Client: The target is the CI repressor from Alphaproteobacteria, possibly a single domain of it: MSNSENIAREALREAKKAVGTVKLAQGLGIRSQAVSGWYMVPPRRVLDVERLSGVPRWRLRPDLYPSPEAAA

The starting minibinder is: NRRIRIVERRLRRLERLQRRAQRPISQLIQYLNERLQTLGAGSEAAEAAEAAIRALKRLRIRVTDFFQERIEPYDELLFRMEQEEQQQQ

Structure prediction before any mutation:
């Protein structure tokens, strides 16, 4: 559980770095200030952030999406 | 734009409430982590502190998601309102 939070926060930083906060926000249809202020990717945004950034959902929110290995 | 400012005020209120809810959780986690530095590894006190930290981190995630679910409609609305304002000059 605590490792999940650290993983999620690093994945968010990676997504912002890969796309750029402004472009990521534009792709999501929200203000860049919202993305800049996120602690973790919100549950409703995980799949869209994955699509836009290439960072997989089980890294963005391990508490919500088990990795393929864990699900097996 | 008066409508935009009204929506922004409601959004900022939610953001303040989130910070007020999250700050004491984060402070207690920090305190317990500092206490762990002085406790014997594997001691009853250290194990209790570690369990409390895990529970507080779970709570912090739940608080974050609770507020974000309520904030996101305002972020979406503001984005659309600002886009419409730009198109109308």
């Amino acid at each position: 559980m605590s490792n999940s939070e650290n993983i999620a926060r690093e994945a968010l930083r990676e997504a912002k770095k890969a796309v750029g906060t402004v472009k990521l926000a534009q792709g999501l249809g929200i203000r860049s200030q919202a993305v800049s202020g996120w602690y973790m990717v919100p549950p409703r945004r995980v799949l869209d952030v994955e699509r836009l950034s290439g960072v997989p959902r089980w890294r963005l929110r391990p508490d919500l999406y088990p990795s393929p290995e864990a699900a097996a | 734009n008066r409508r935009i400012r009204i929506v922004e005020r409601r959004l900022r209120r939610l953001e303040r409430l989130q910070r007020r809810a999250q700050r004491p959780i984060s402070q207690l986690i920090q305190y317990l982590n500092e206490r762990l530095q002085t406790l014997g590894a594997g001691s009853e006190a250290a194990e209790a502190a570690e369990a409390a930290i895990r529970a507080l981190k779970r709570l912090r995630i739940r608080v974050t998601d609770f507020f974000q679910e309520r904030i996101e409609p305002y972020d979406e609305l503001l984005f659309r309102m600002e886009q419409e304002e730009q198109q109308q000059q």

Consultant: Every structure and binding outcome here is a computational prediction rather than a measurement.

Client: With Leu11 to Arg, Gln18 to Lys and Lys57 to Gln, would the binder hold the target more firmly?

Consultant: Yes, more firmly, by prediction, making this the best design so far. Lys57, in the binder's second helix, only grazes target Ser2 and Glu5, whereas Gln57 rests against target Met1 and Ser2. In the first helix, Lys18 brushes target Gly37, and Arg11 brings a like charge near target Arg31. These contacts don't clearly explain the gain, but all three mutations carry forward.

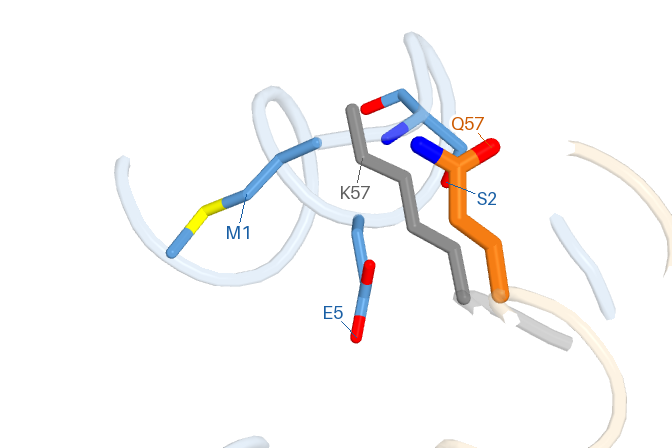
Lys57 to Gln, with the old side chain gray, the new one orange, and target Met1, Ser2 and Glu5 blue. Dashes in these pictures mark polar contacts in a single prediction; the text goes by what most predictions agree on, which may be fewer bonds.

Client: Is Ile61 to Gln, Asp65 to Gln and Gln68 to Phe an upgrade or a downgrade?

Consultant: A large predicted downgrade, with no reliable binding position. Ile61 normally packs against target Glu5 and Met40, Asp65 forms a salt bridge with target Arg61, and Gln68 lies on target Pro42. Giving up both hydrophobic packing and a charge pair plausibly undermines this stretch of the second helix.

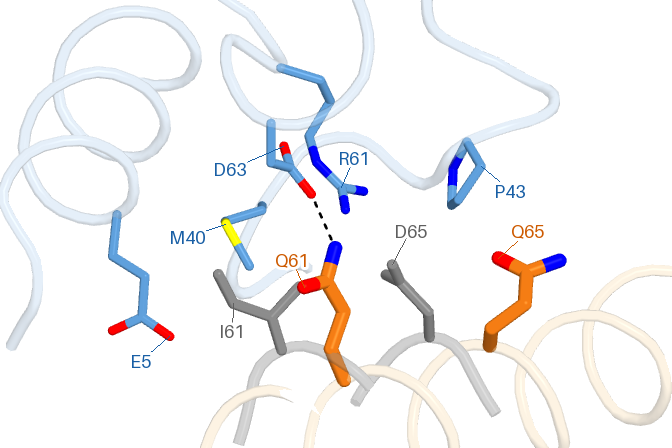
Ile61 to Gln and Asp65 to Gln, near target Glu5, Met40, Pro43, Arg61 and Asp63.

Client: Tell me if Glu44 to Ala, Gln57 to Lys and Thr64 to Asp compromise binding.

Consultant: No, predicted binding is intact, though no better, so they are dropped. Binder position 44 has no lasting contact either way, and Asp64 leans on target Tyr39 as threonine does. Lys57 returns to grazing target Ser2 and Glu5, suggesting glutamine there isn't essential.

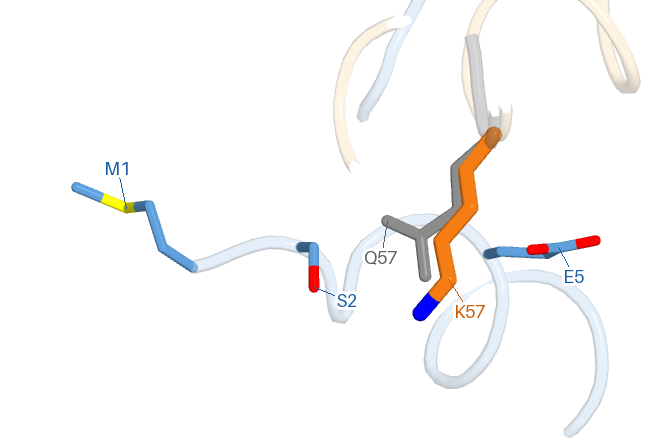
Gln57 to Lys, beside target Met1, Ser2 and Glu5.

Client: If Ile61 to His, Asp65 to Trp and Phe79 to Ala were made, would binding suffer?

Consultant: Yes, predicted binding suffers badly, and the model cannot place the binder confidently. Bulky rings replace the isoleucine on target Met40 and the aspartate paired with target Arg61, perhaps crowding that patch. Alanine also removes the ring covering target Gly29, Ile30 and Arg31, so the cause can't be isolated.

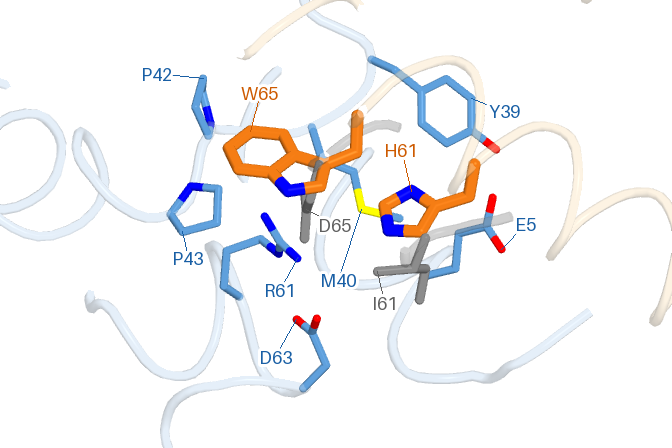
Ile61 to His and Asp65 to Trp, near target Glu5, Tyr39, Met40, Pro43 and Arg61.

Client: Would Gln57 to Trp, Thr64 to Pro and Leu78 to Val give a firmer hold?

Consultant: No, the modelled hold is less firm. Trp57 still touches target Met1 and Ser2, and Val78 still touches target Arg31, but Pro64 loses threonine's contact with target Tyr39. Proline also disrupts helical hydrogen bonding, making it the likeliest cause, despite added packing of binder Glu72 on target Arg44 and Arg45.

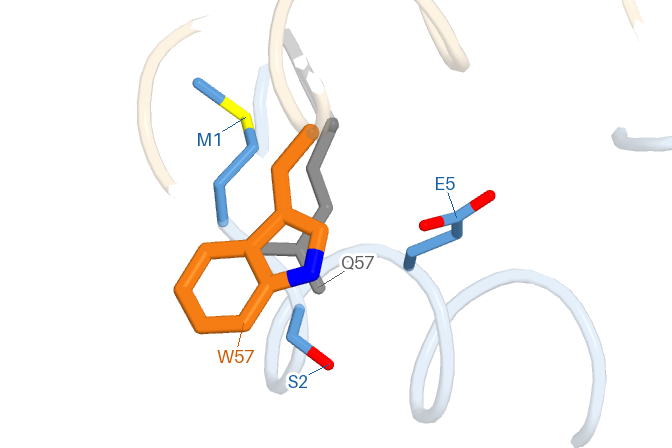
Gln57 to Trp, beside target Met1, Ser2 and Glu5.

Client: Is Glu8 to Trp, Thr64 to Tyr and Glu76 to Met an upgrade or a downgrade?

Consultant: Neither; a predicted sideways move, and not kept. Tyr64 packs on target Tyr39 and Met40 and hydrogen-bonds to their backbone. Meanwhile, Trp8 gives up the salt bridge to target Arg31, and Met76 trades the one to target Arg45 for contact with target Ile30. Gains and losses may cancel.

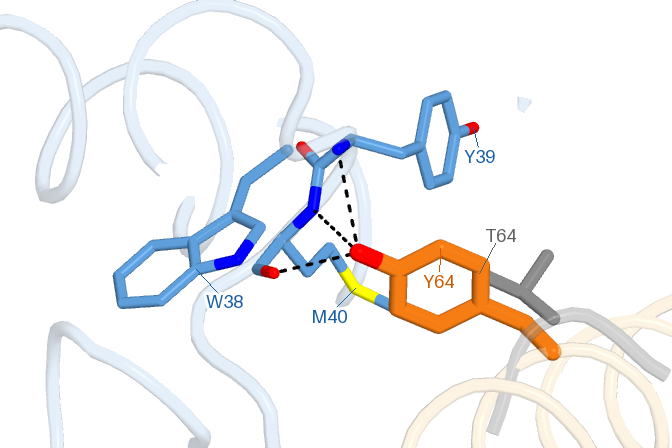
Thr64 to Tyr, beside target Trp38, Tyr39 and Met40.

Client: Tell me if Glu72 to Pro, Glu76 to Gln and Glu82 to Arg compromise binding.

Consultant: Yes, severely in the prediction, which finds no convincing complex. Glu72 and Glu76 normally pair with target Arg45, and Glu82 with target Arg31. Removing these acids, putting a positive charge by an arginine and placing proline in the helix could each contribute.

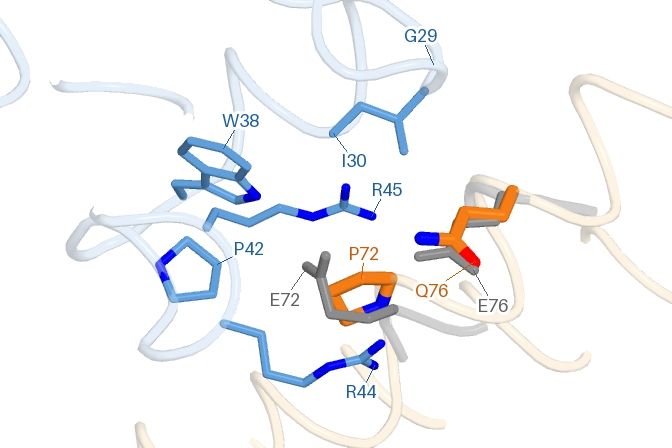
Glu72 to Pro and Glu76 to Gln, overlaid on the earlier design's pose near target Pro42, Arg44 and Arg45.

Client: With Asp65 to Ala, Leu78 to Val and Phe79 to Met, would binding suffer?

Consultant: Yes, it is expected to suffer greatly, leaving the binder's placement uncertain. Ala65 cannot pair with target Arg61, while the other mutations reshape the packing around target Ile30 and Arg31. Val78 has already appeared with its contact preserved, so I suspect the missing aspartate more.

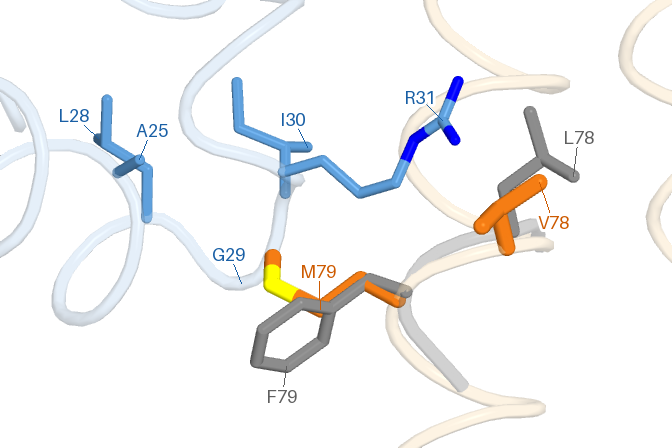
Phe79 to Met and Leu78 to Val, overlaid on the earlier design's pose near target Gly29, Ile30 and Arg31.

Client: Would the binder hold more firmly with Asp65 to Ala, Asp75 to Phe and Glu82 to Trp?

Consultant: No, far less firmly by prediction, with no dependable arrangement. The acids facing target Arg61 and Arg31 are gone, and a large ring replaces Asp75 against target Ile30 and Ala34. Aromatic bulk seems a poor substitute for charge here.

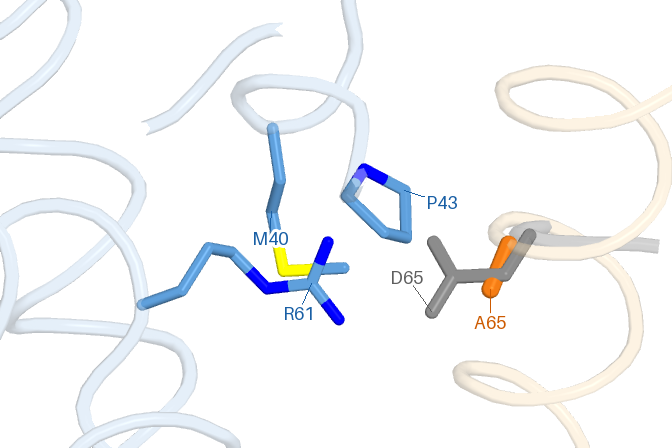
Asp65 to Ala, overlaid on the earlier design's pose near target Met40, Pro43 and Arg61.

Client: Upgrade or downgrade: Glu8 to Asp, Glu76 to Tyr and Glu82 to Tyr?

Consultant: A steep predicted downgrade, without a trustworthy binding position. Asp8 shortens the reach toward target Arg31, and the tyrosines cannot form salt bridges with target Arg45 and Arg31. Since losing Glu8 and Glu76 was tolerated alongside Tyr64, losing Glu82 may matter more.

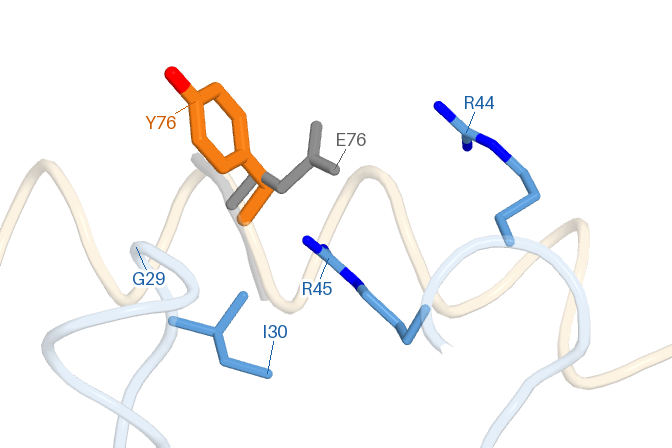
Glu76 to Tyr, overlaid on the earlier design's pose near target Gly29, Ile30, Arg44 and Arg45.

Client: Tell me if Glu8 to Val, Asp75 to His and Phe79 to Tyr compromise binding.

Consultant: Yes, predicted binding is heavily compromised. Val8 loses the salt bridge to target Arg31, and Tyr79 and the unchanged Glu82 stop packing on that arginine. His75 shifts from target Ile30 toward Gln33, while binder Gln68 leaves target Pro42 for Trp38 and the neighboring backbone. The helix appears to settle less favorably.

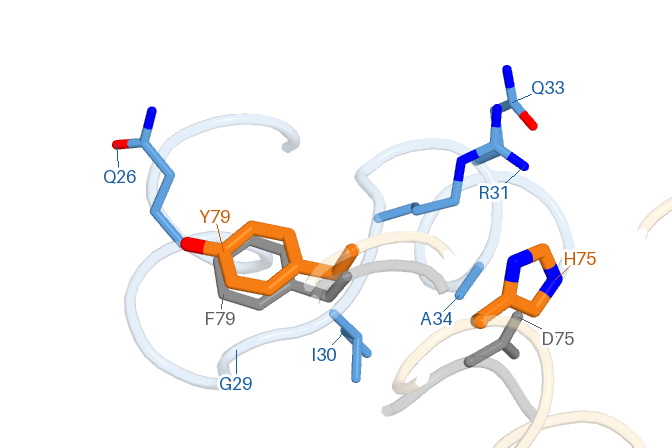
Phe79 to Tyr and Asp75 to His, near target Gly29, Ile30, Arg31, Gln33 and Ala34.

Client: Would binding suffer with Arg11 to Ile, Glu15 to Ala and Gln57 to Glu?

Consultant: No, it is predicted to hold steady, so the best design so far stands. Ile11 removes the like charge near target Arg31, position 15 stays out of contact, and Glu57 adds a hydrogen bond to the backbone of target Ser2. Binder Phe79 loses touch with target Arg31, perhaps offsetting any benefit.

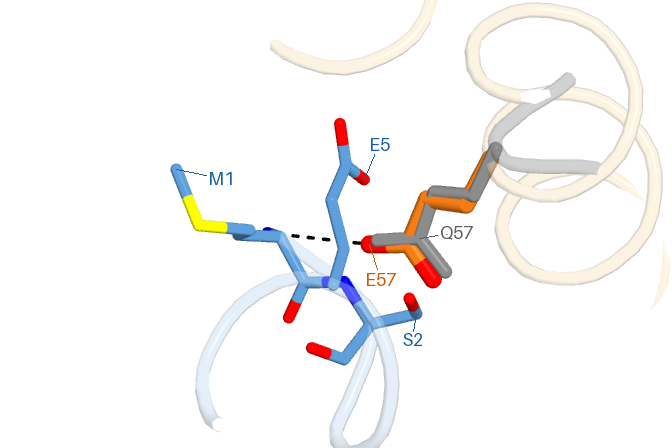
Gln57 to Glu, beside target Met1, Ser2 and Glu5.

Client: Would Arg60 to Lys, Asp65 to Ser and Glu76 to Asn make the hold firmer?

Consultant: No, the computed hold is weaker. Lys60 preserves arginine's salt bridge to target Glu5 and hydrogen bond to target Tyr39. Ser65 and Asn76 reach target Arg61 and Arg45, respectively, but with hydrogen bonds in place of salt bridges. Neutral polar groups apparently replace the acids only partly.

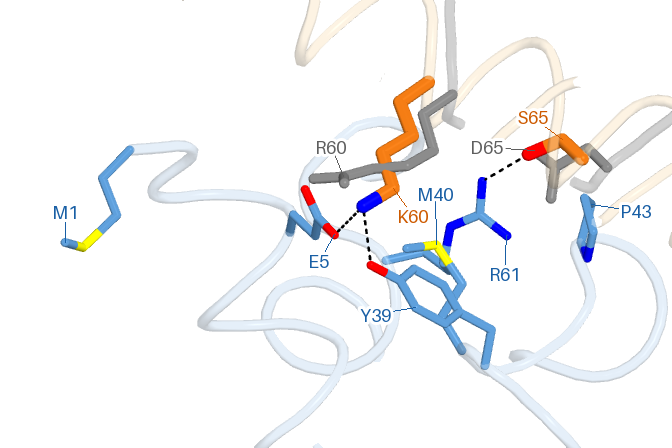
Arg60 to Lys and Asp65 to Ser, near target Glu5, Tyr39, Pro43 and Arg61.

Client: Is Ile61 to Val, Gln68 to Arg and Glu76 to Gln an upgrade or a downgrade?

Consultant: A large downgrade in the model. The shorter Val61 keeps target Met40 but loses target Glu5, and Gln76 merely skims target Arg45. Arg68 touches target Trp38 and Pro42, while binder Glu72 comes off that proline. Looser packing and added positive charge near the target's arginines may both hurt.

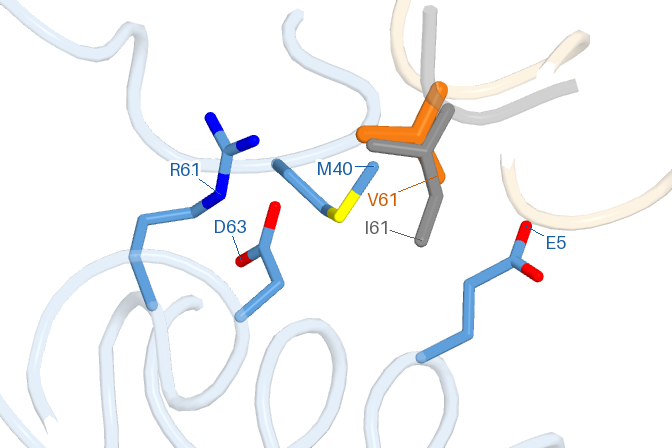
Ile61 to Val, near target Glu5, Met40, Arg61 and Asp63.

Client: Tell me if Arg60 to Gln, Asp65 to Tyr and Glu76 to Lys compromise binding.

Consultant: Yes, the predicted loss is large, and no credible complex emerges. The charges pairing with target Glu5 and Arg61 disappear, and the one facing target Arg45 is reversed, probably turning attraction into repulsion.

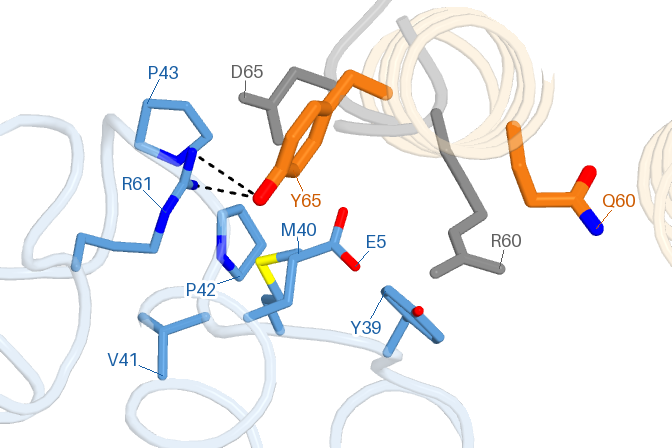
Asp65 to Tyr and Arg60 to Gln, overlaid on the earlier design's pose near target Glu5, Tyr39, Pro43 and Arg61.

Client: If Gln22 to His, Ala52 to Arg and Phe79 to Ala were made, would binding suffer?

Consultant: No, predicted binding actually improves, and these mutations are kept. His22 gives the first helix a new contact with target Tyr39, while position 52 stays clear of the target. Ala79 keeps only target Ile30, letting go of Gly29 and Arg31, so the phenyl ring appears dispensable. His22 may supply the gain, but nothing isolates it.

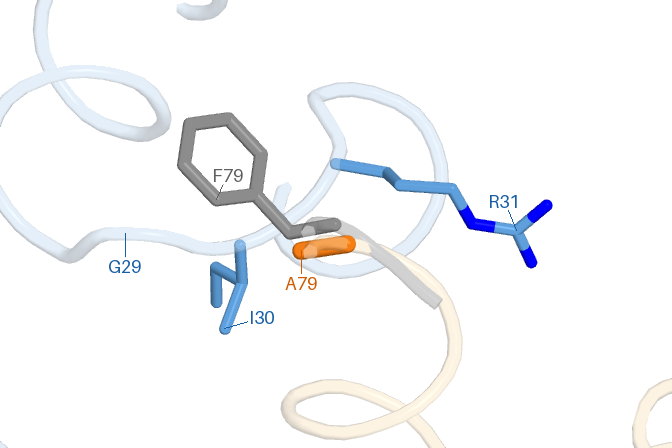
Phe79 to Ala, beside target Gly29, Ile30 and Arg31.

Client: Which design is best overall?

Consultant: That candidate, which has a confidently modelled interface and is predicted to bind better than the start. It carries Leu11 to Arg, Gln18 to Lys, Gln22 to His, Ala52 to Arg, Lys57 to Gln and Phe79 to Ala.

Its sequence is: NRRIRIVERRRRRLERLKRRAHRPISQLIQYLNERLQTLGAGSEAAEAAEARIRALQRLRIRVTDFFQERIEPYDELLARMEQEEQQQQ

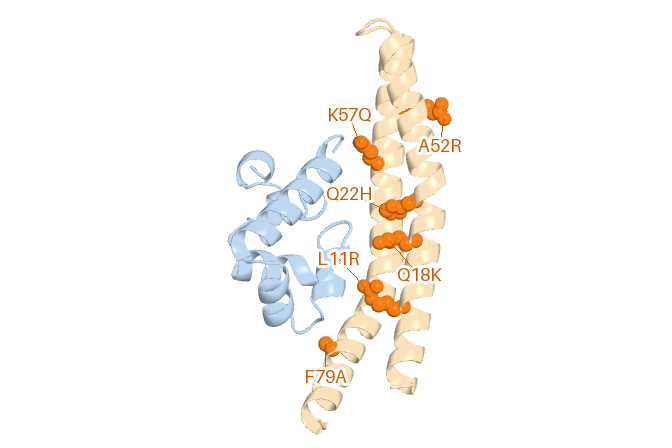
The whole final complex, with the target pale blue, the binder pale orange and side chains that differ from the start as orange spheres.

Client: What does this target want from a binder?

Consultant: The predictions favor an unbroken second helix presenting acids to the target's arginines: Asp65 to Arg61, Glu69 to Arg44, Glu72 and Glu76 to Arg45, and Glu82 to Arg31. Every candidate replacing Asp65, Glu82 or Ile61 fares worse, though always with other mutations present.

They also favor a positive side chain at binder position 60 for target Glu5, isoleucine at 61 against target Met40, Gln68 on target Pro42, and the compact Asp75 by target Ala34. Binder positions 22 and 64 can pack on target Tyr39, while 8, 11, 57, 64 and 79 allow some variety. The changes to avoid appear to be proline in this helix, positive charges facing target arginines, and rings replacing Ile61, Asp65, Asp75 or Glu82.